A tryptophan sits in a short helix near the end of the target, a Tdi1 C-terminal domain-containing protein from Pseudomonadota, of the type VI secretion immunity class. That helix and the neighbouring strands and loops form the site for a 70-residue helical minibinder.

Target sequence: MTTLTWSDIFIDASLLDTSGLLANWPKTMTGKMRALGCSAFGDLYFERQNGHIERLDLLEGGTHIIASDIEEFQIMMNSPEWQETNLLTEGMCLLKEKGVERGANQFYGFAPHPAFVGRIDWANAIALDANVWHSICAQILDGNE

Starting binder: MKKKKMSKEEFTALAKKILSLLKDEDKPEELDEGVEEFEEGAENGDPPLKQLAELVIEVLEFRREIRRRR

Here is the predicted structure of the unmutated complex.
Amino acid sequence: MTTLTWSDIFIDASLLDTSGLLANWPKTMTGKMRALGCSAFGDLYFERQNGHIERLDLLEGGTHIIASDIEEFQIMMNSPEWQETNLLTEGMCLLKEKGVERGANQFYGFAPHPAFVGRIDWANAIALDANVWHSICAQILDGNE
Amino acid sequence: MKKKKMSKEEFTALAKKILSLLKDEDKPEELDEGVEEFEEGAENGDPPLKQLAELVIEVLEFRREIRRRR
Repeated sequence: MTTLTWSDIFIDASLLDTSGLLANWPKTMTGKMRALGCSAFGDLYFERQNGHIERLDLLEGGTHIIASDIEEFQIMMNSPEWQETNLLTEGMCLLKEKGVERGANQFYGFAPHPAFVGRIDWANAIALDANVWHSICAQILDGNE
Repeated sequence: MKKKKMSKEEFTALAKKILSLLKDEDKPEELDEGVEEFEEGAENGDPPLKQLAELVIEVLEFRREIRRRR
């Protein structure tokens, strides 16, 4: 079984152009927020002014509250079960074993996009530019045009 | 004459241009030119670049379908 490090599964916001990523989602991502980081698949975790931690979902669209505050979020992030559900750690192991590597400023995405297929197909995972993946997802999902 | 392989950086920039043109529907000829160049670059590219091209074309087809229904 391949071993994952934290940096394999969660990318700190300081390593990303988060304002560029957010610009793709003018209908979904409104109001003041503080970007915290992304999964390897580009889901964005952020803090609202009221202290809630939310996640922007690149595969289904929209945002969801996932923690009441940053302290609760930090506790949740240490849970292997939470990591599998939210950061897809079993799929990450598969990608590393297959040699599908992700570089700086890249996310893993899927071709075709899971919204068109109805499931994640790990055989179709590719690493691509972070902003390109966000733009693709947003053009499918932002505001449900 | 030989077609020059497009670098990963060039292909990414072209993808960004196409995705931007899809949002701004004022320039259909520029979009068509970009898509042709993109498809040609993908034919000479490694499998991940071909998959990216297919994904971007999927977005194009998705937006055409939505427009057709309106």

All structures here are computed, and so is every verdict on whether binding rises, falls or holds; nothing is measured.

The tryptophan is the target's Trp133. The binder's third helix places Leu55 against it, with Gln51, Glu58, Val59 and Phe62 along the same face. Its first helix contributes Thr12, Lys16, Leu19 and Lys23, and Lys16 forms a salt bridge with the target's Asp129. Residues numbered 100 or higher always belong to the target. Each design makes substitutions in the best binder so far, the incumbent, and is compared with it.

Would I regret ordering K23A with F62K, as far as binding goes?

Result: Probably; predicted binding gets far worse, and no reliable pose emerges. In the incumbent, Lys23 rests against Gln139, and Phe62 lies on Phe116 and Ile140. Alanine shortens the first side chain, while lysine puts a charge where an aromatic ring met nonpolar surface. The latter looks costlier, but this design cannot separate them.

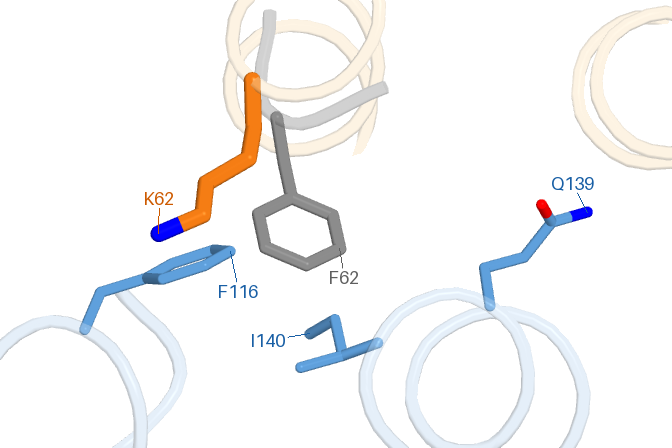
F62K near the target's Phe116, Gln139 and Ile140, with the old side chain gray, the new one orange and target residues blue. Throughout, dashed lines are the polar contacts of just the one model drawn; only those that persist from model to model count as bonds in the text.

Does the variant with L19Q, L55N, E58G and R70Q represent an improvement in binding?

Result: No, a large predicted regression, with no trustworthy placement on the target. Leu19 normally touches Val132, Ser135 and Ile136, while Leu55 nestles among Ala111, Pro112, His113, Trp133 and Ile136. Polar amides suit these largely greasy surroundings poorly. Glycine also removes the Glu58 side chain from Pro112, His113 and Phe116, and may loosen the helix. Arg70 has no lasting contact to lose.

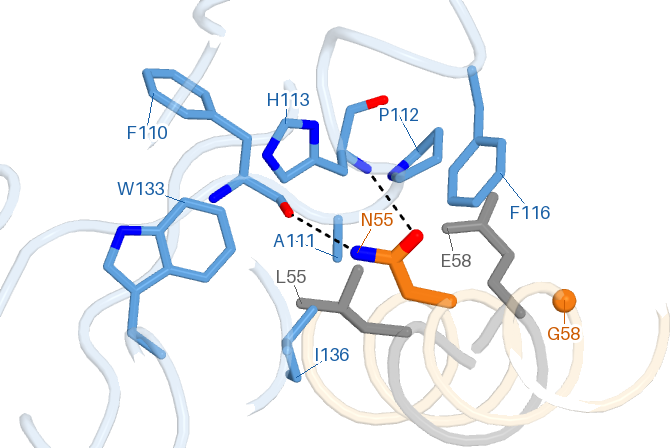
L55N and E58G, with target residues including Pro112, His113, Phe116, Trp133 and Ile136.

Is L22P with R63V an improvement over the incumbent?

Result: No, it is a predicted step backward. Both original residues only graze Gln139. Val63 settles against it, but Pro22 has no steady contact. The binder's Ala15 gains Val132, while Leu19 loses Ser135, Lys23 loses Gln139 and Glu58 loses Pro112. Proline lacks the backbone hydrogen that a helix needs, so a disturbed first helix is a plausible cause.

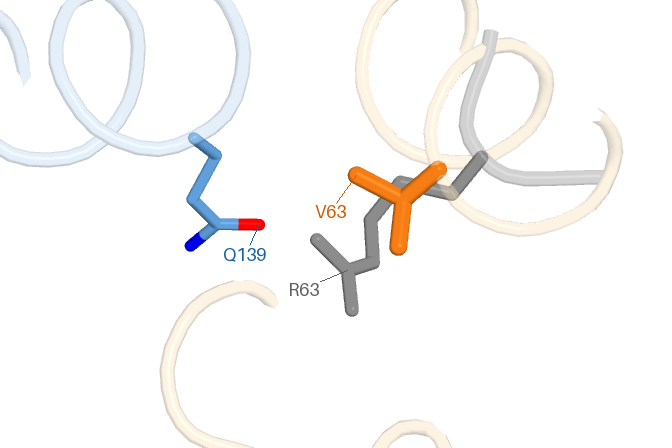
R63V beside the target's Gln139.

What is the binding outcome of T12V, E58S, V59A and R70K together?

Result: A large predicted reduction. Val12 keeps threonine's contact with Asp129, and position 70 stays uninvolved. Ser58, however, gives up Pro112 and the hydrogen bond to the His113 backbone, and only brushes Phe116. Ala59 scarcely reaches Ile136, where valine met Ile136, Gln139 and Ile140. New contacts from Leu22 to Gln139 and Val56 to Ile136 apparently cannot make up for shrinking neighbouring interface side chains.

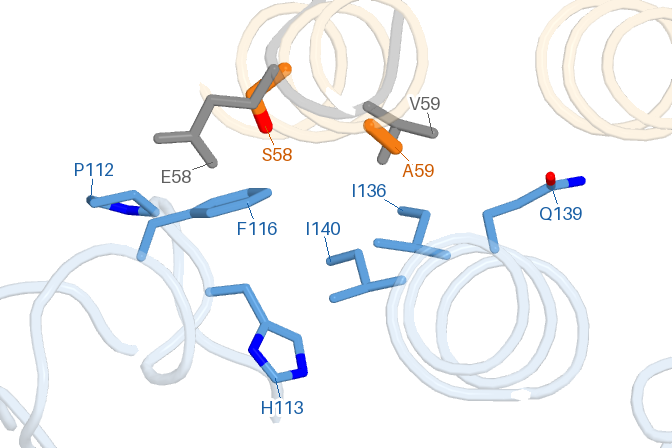
V59A and E58S, with the target's Pro112, His113, Phe116, Ile136, Gln139 and Ile140.

Is L19A with F62Y an order I would regret?

Result: Probably; binding is expected to be far worse, and the pose becomes uncertain. Alanine cannot span the Val132 to Ile136 surface as leucine does. Tyrosine keeps the ring that lay on Phe116 and Ile140, but adds a hydroxyl that needs room and a polar partner. Either substitution could be responsible.

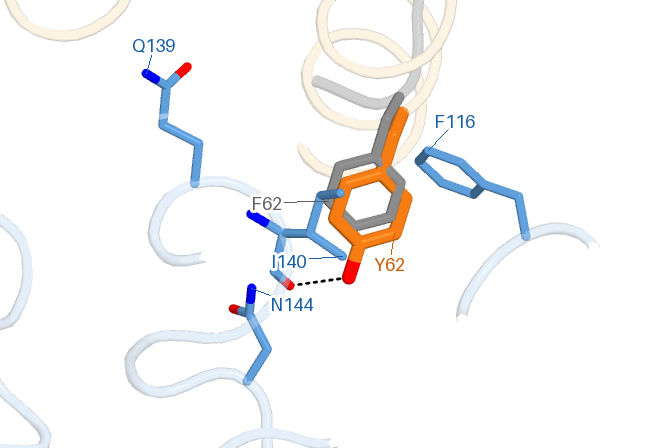
F62Y near the target's Phe116, Gln139, Ile140 and Asn144.

Does the E58D variant represent an improvement in binding to the target?

Result: Yes, a predicted improvement, and it becomes the incumbent. Aspartate keeps the negative charge on a side chain one carbon shorter. It still leans on Phe116, but drops the Pro112 contact and the hydrogen bond to the His113 backbone. These losses do not explain the gain, though they show that the hydrogen bond is dispensable in the model.

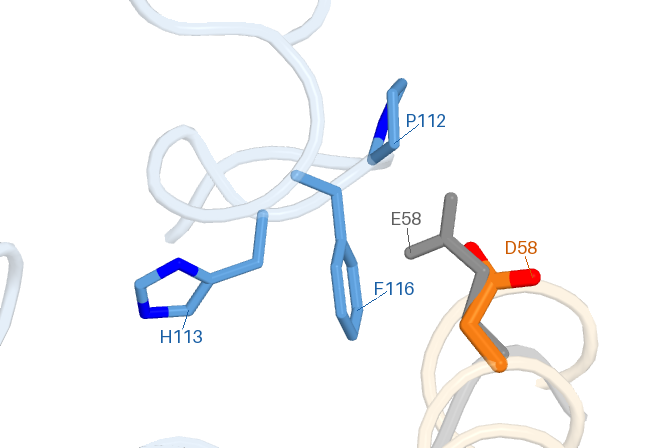
E58D beside the target's Pro112, His113 and Phe116.

Is Q51M with L60V an improvement over the incumbent?

Result: Yes, predicted binding improves, and both substitutions are carried forward. Gln51 touches Ala111 and Ile126 in the incumbent; methionine keeps these and reaches Asn124 too. A flexible nonpolar chain plausibly suits this surface better than an amide. Position 60 stays off the target, although an indirect contribution cannot be excluded. Elsewhere, Leu22 gains Gln139, Leu55 loses Pro112 and Val59 loses Gln139.

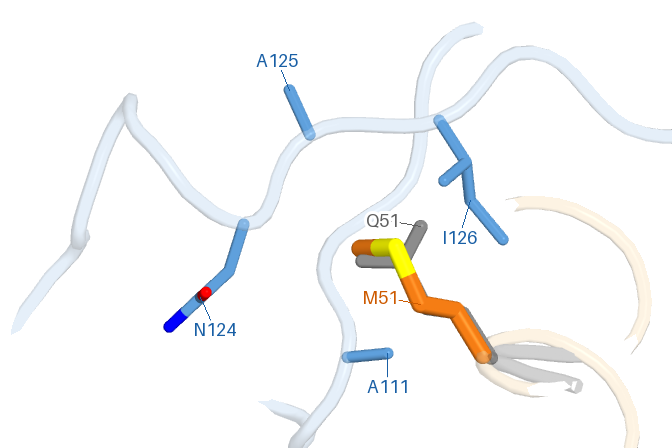
Q51M with the target's Ala111, Asn124, Ala125 and Ile126.

What does I66R do to binding?

Result: No meaningful shift is predicted, so the incumbent stays. Ile66 has no steady partner, whereas arginine hydrogen-bonds to Asn144, the target's next-to-last residue. A bond at such an edge probably competes with water and restrains a flexible side chain, leaving little net benefit.

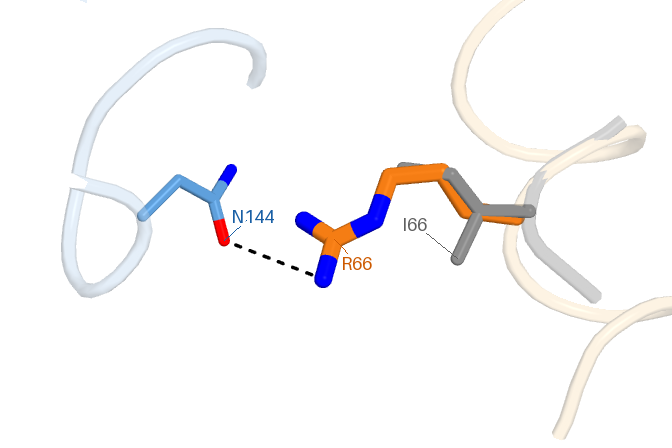
I66R beside the target's Asn144.

Would I regret ordering P28E with R63V?

Result: Not really; predicted binding is about the same, and the incumbent is retained. Position 28, in the second helix, is away from the target with either residue. Arg63 now lies against Gln139 and hydrogen-bonds to its backbone, while valine makes only glancing contact. That bond seems to be worth little. Tolerance of R63V here also points toward L22P as the trouble in their earlier pairing.

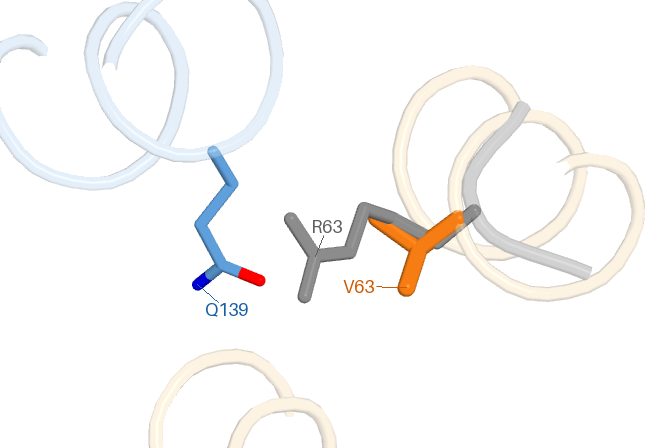
R63V next to the target's Gln139.

Does the A15W variant represent an improvement in binding?

Result: No, a large predicted regression. The incumbent's Ala15 sits against Val132, but tryptophan finds no steady contact and the pose shifts. Thr12 leaves Asp129, and Lys16 loses both its salt bridge and its contact with Val132. The likely reading is that the bulky ring cannot fit where the helices approach closely, and pries this end of the binder away.

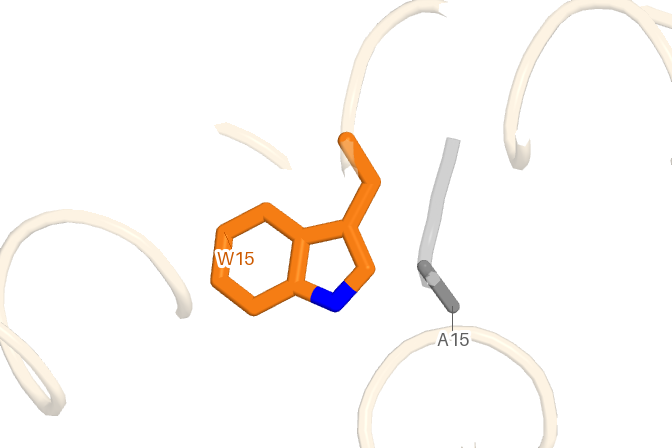
A15W, with the old binder laid onto the new pose and no target residue close enough to draw.

Is K8L with L19K an improvement over the incumbent?

Result: No, it is a long step backward in the prediction, with no dependable pose. Lys8 has no steady target contact. Leu19 covers Val132, Ser135 and Ile136 and makes a backbone hydrogen bond with Gln139, so a charge there is the stronger suspect.

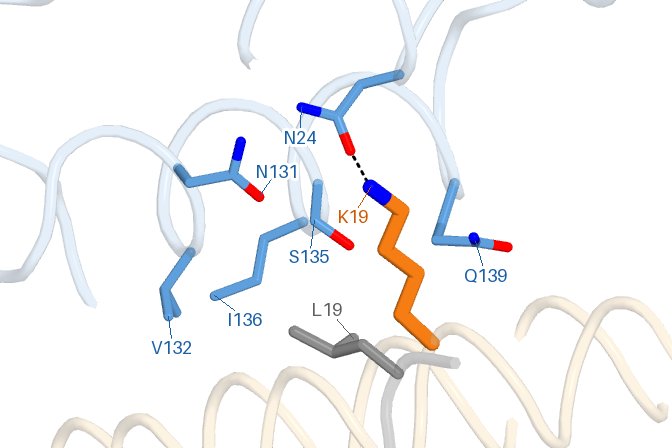
L19K among the target's Asn24, Asn131, Val132, Ser135, Ile136 and Gln139.

What is the binding outcome of L19K alone?

Result: A large predicted reduction, again without a reliable pose. This substitution is therefore sufficient without K8L. Lysine presumably pays heavily for bringing its charge against Val132 and Ile136. The designs carrying glutamine or alanine here, though mixed with other changes, also fit a need for a sizeable nonpolar side chain.

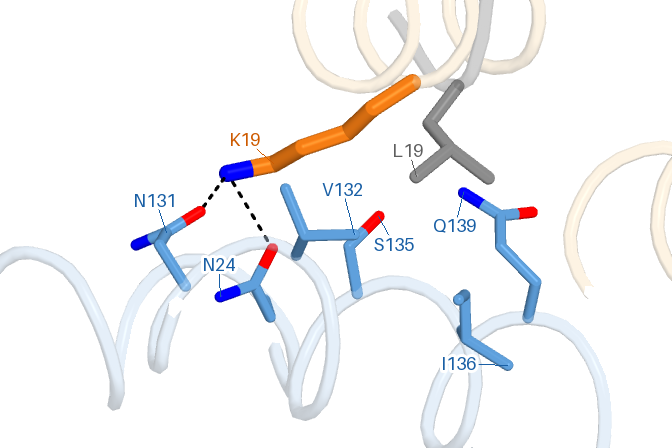
L19K alone, with target residues including Val132, Ser135, Ile136 and Gln139.

Are F11A, L22V, E43A and P48Q together something I would regret ordering?

Result: No, predicted binding improves, and this design becomes the incumbent. Gln48 rests on Ile126, which proline hardly reached, while Val22 pulls back from Gln139. Positions 11 and 43 have no steady target contact before or after. Leu52 gains Leu128 and Val59 regains Gln139, although Leu19 loses Ser135. Closer seating of the third helix on the target's strand may explain the gain, but no single substitution can take the credit.

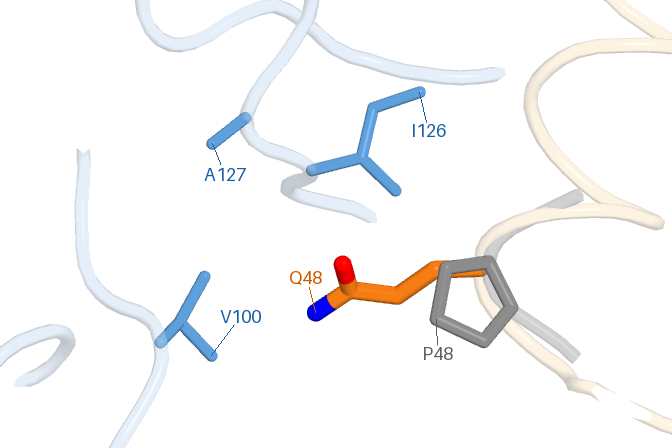
P48Q with the target's Val100, Ile126 and Ala127.

Does I66R represent an improvement in this new background?

Result: No; predicted binding is neither better nor worse, and the substitution is left out. Isoleucine now just brushes Asn144, and arginine again hydrogen-bonds to it. The repeat supports the idea that this peripheral bond adds little.

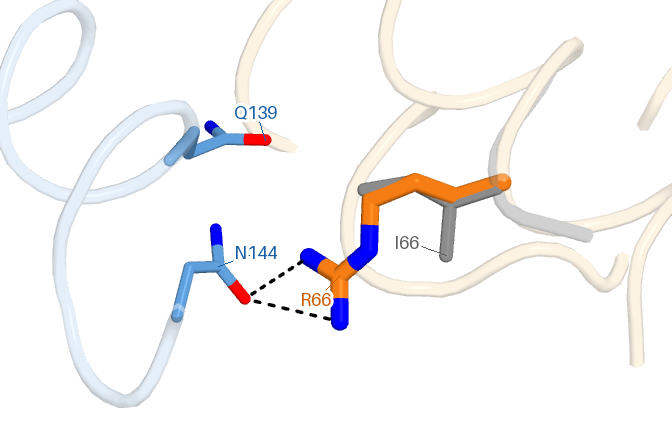
I66R near the target's Gln139 and Asn144.

Is S7N with G45A an improvement over the incumbent?

Result: No, it is predicted to be on par, so the incumbent stands. Both positions lie in binder loops, without steady target contact in either form. Lys23 loses Gln139 at no evident cost, suggesting that this contact is secondary.

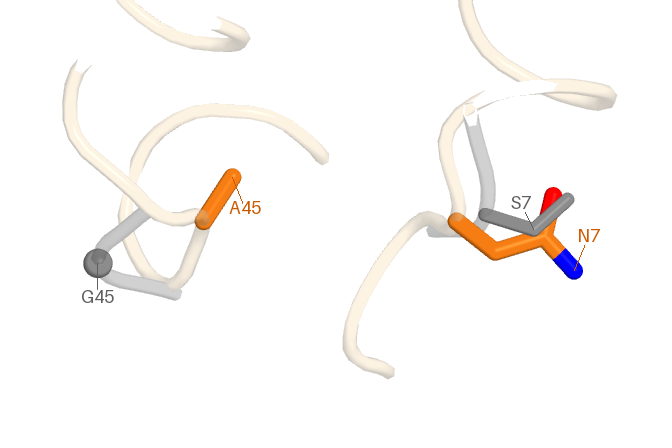
S7N and G45A, with no target residue close enough to draw.

What is the binding outcome of Q48N, L52D, V59I and I66V together?

Result: A large predicted reduction, with no credible pose. Asparagine shortens the side chain that reached Ile126, and aspartate puts a charge where Leu52 met the nonpolar Leu128. Isoleucine adds bulk where Val59 already fits against Ile136, Gln139 and Ile140, while position 66 had only slight contact with Asn144. L52D is the harshest change chemically, but its effect is not isolated.

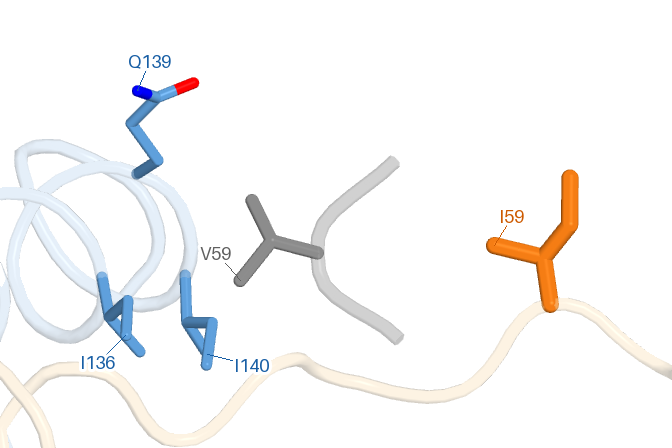
V59I, with the variant laid onto the earlier design's pose, near the target's Ile136, Gln139 and Ile140.

The best design overall carries F11A, L22V, E43A, P48Q, Q51M, E58D and L60V. It is predicted to bind far better than the starting binder, and its interface is modelled with confidence.

Final binder: MKKKKMSKEEATALAKKILSLVKDEDKPEELDEGVEEFEEGAANGDPQLKMLAELVIDVVEFRREIRRRR

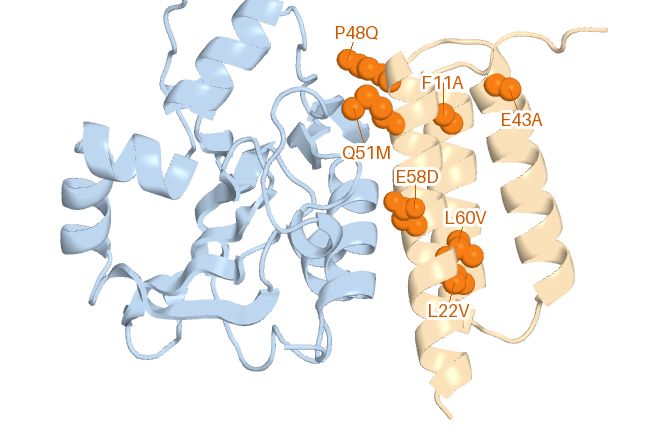
The whole final complex, with the target pale blue, the binder pale orange and side chains that differ from the start as orange spheres.

Against this target, the predictions favor a mostly nonpolar face built from the binder's first and third helices. The clearest preferences are leucine at 19, over Val132 and Ile136, and a small residue at 15, against Val132. Beside them, Lys16 keeps its salt bridge to Asp129.

On the third helix, the best model holds Leu55 against Trp133, Val59 against Ile136 and Ile140, Phe62 against Phe116 and Ile140, and Leu52 against Leu128, although these positions were changed only in combination. Aspartate is favored over glutamate at 58. Met51 and Gln48, both on Ile126, arrive in improved designs.

The predictions argue against charge at 19 and bulk at 15 and, less directly, against polar or smaller residues in the nonpolar centre and proline within the first helix. Hydrogen bonds at the rim, from positions 63 or 66, appear to buy little.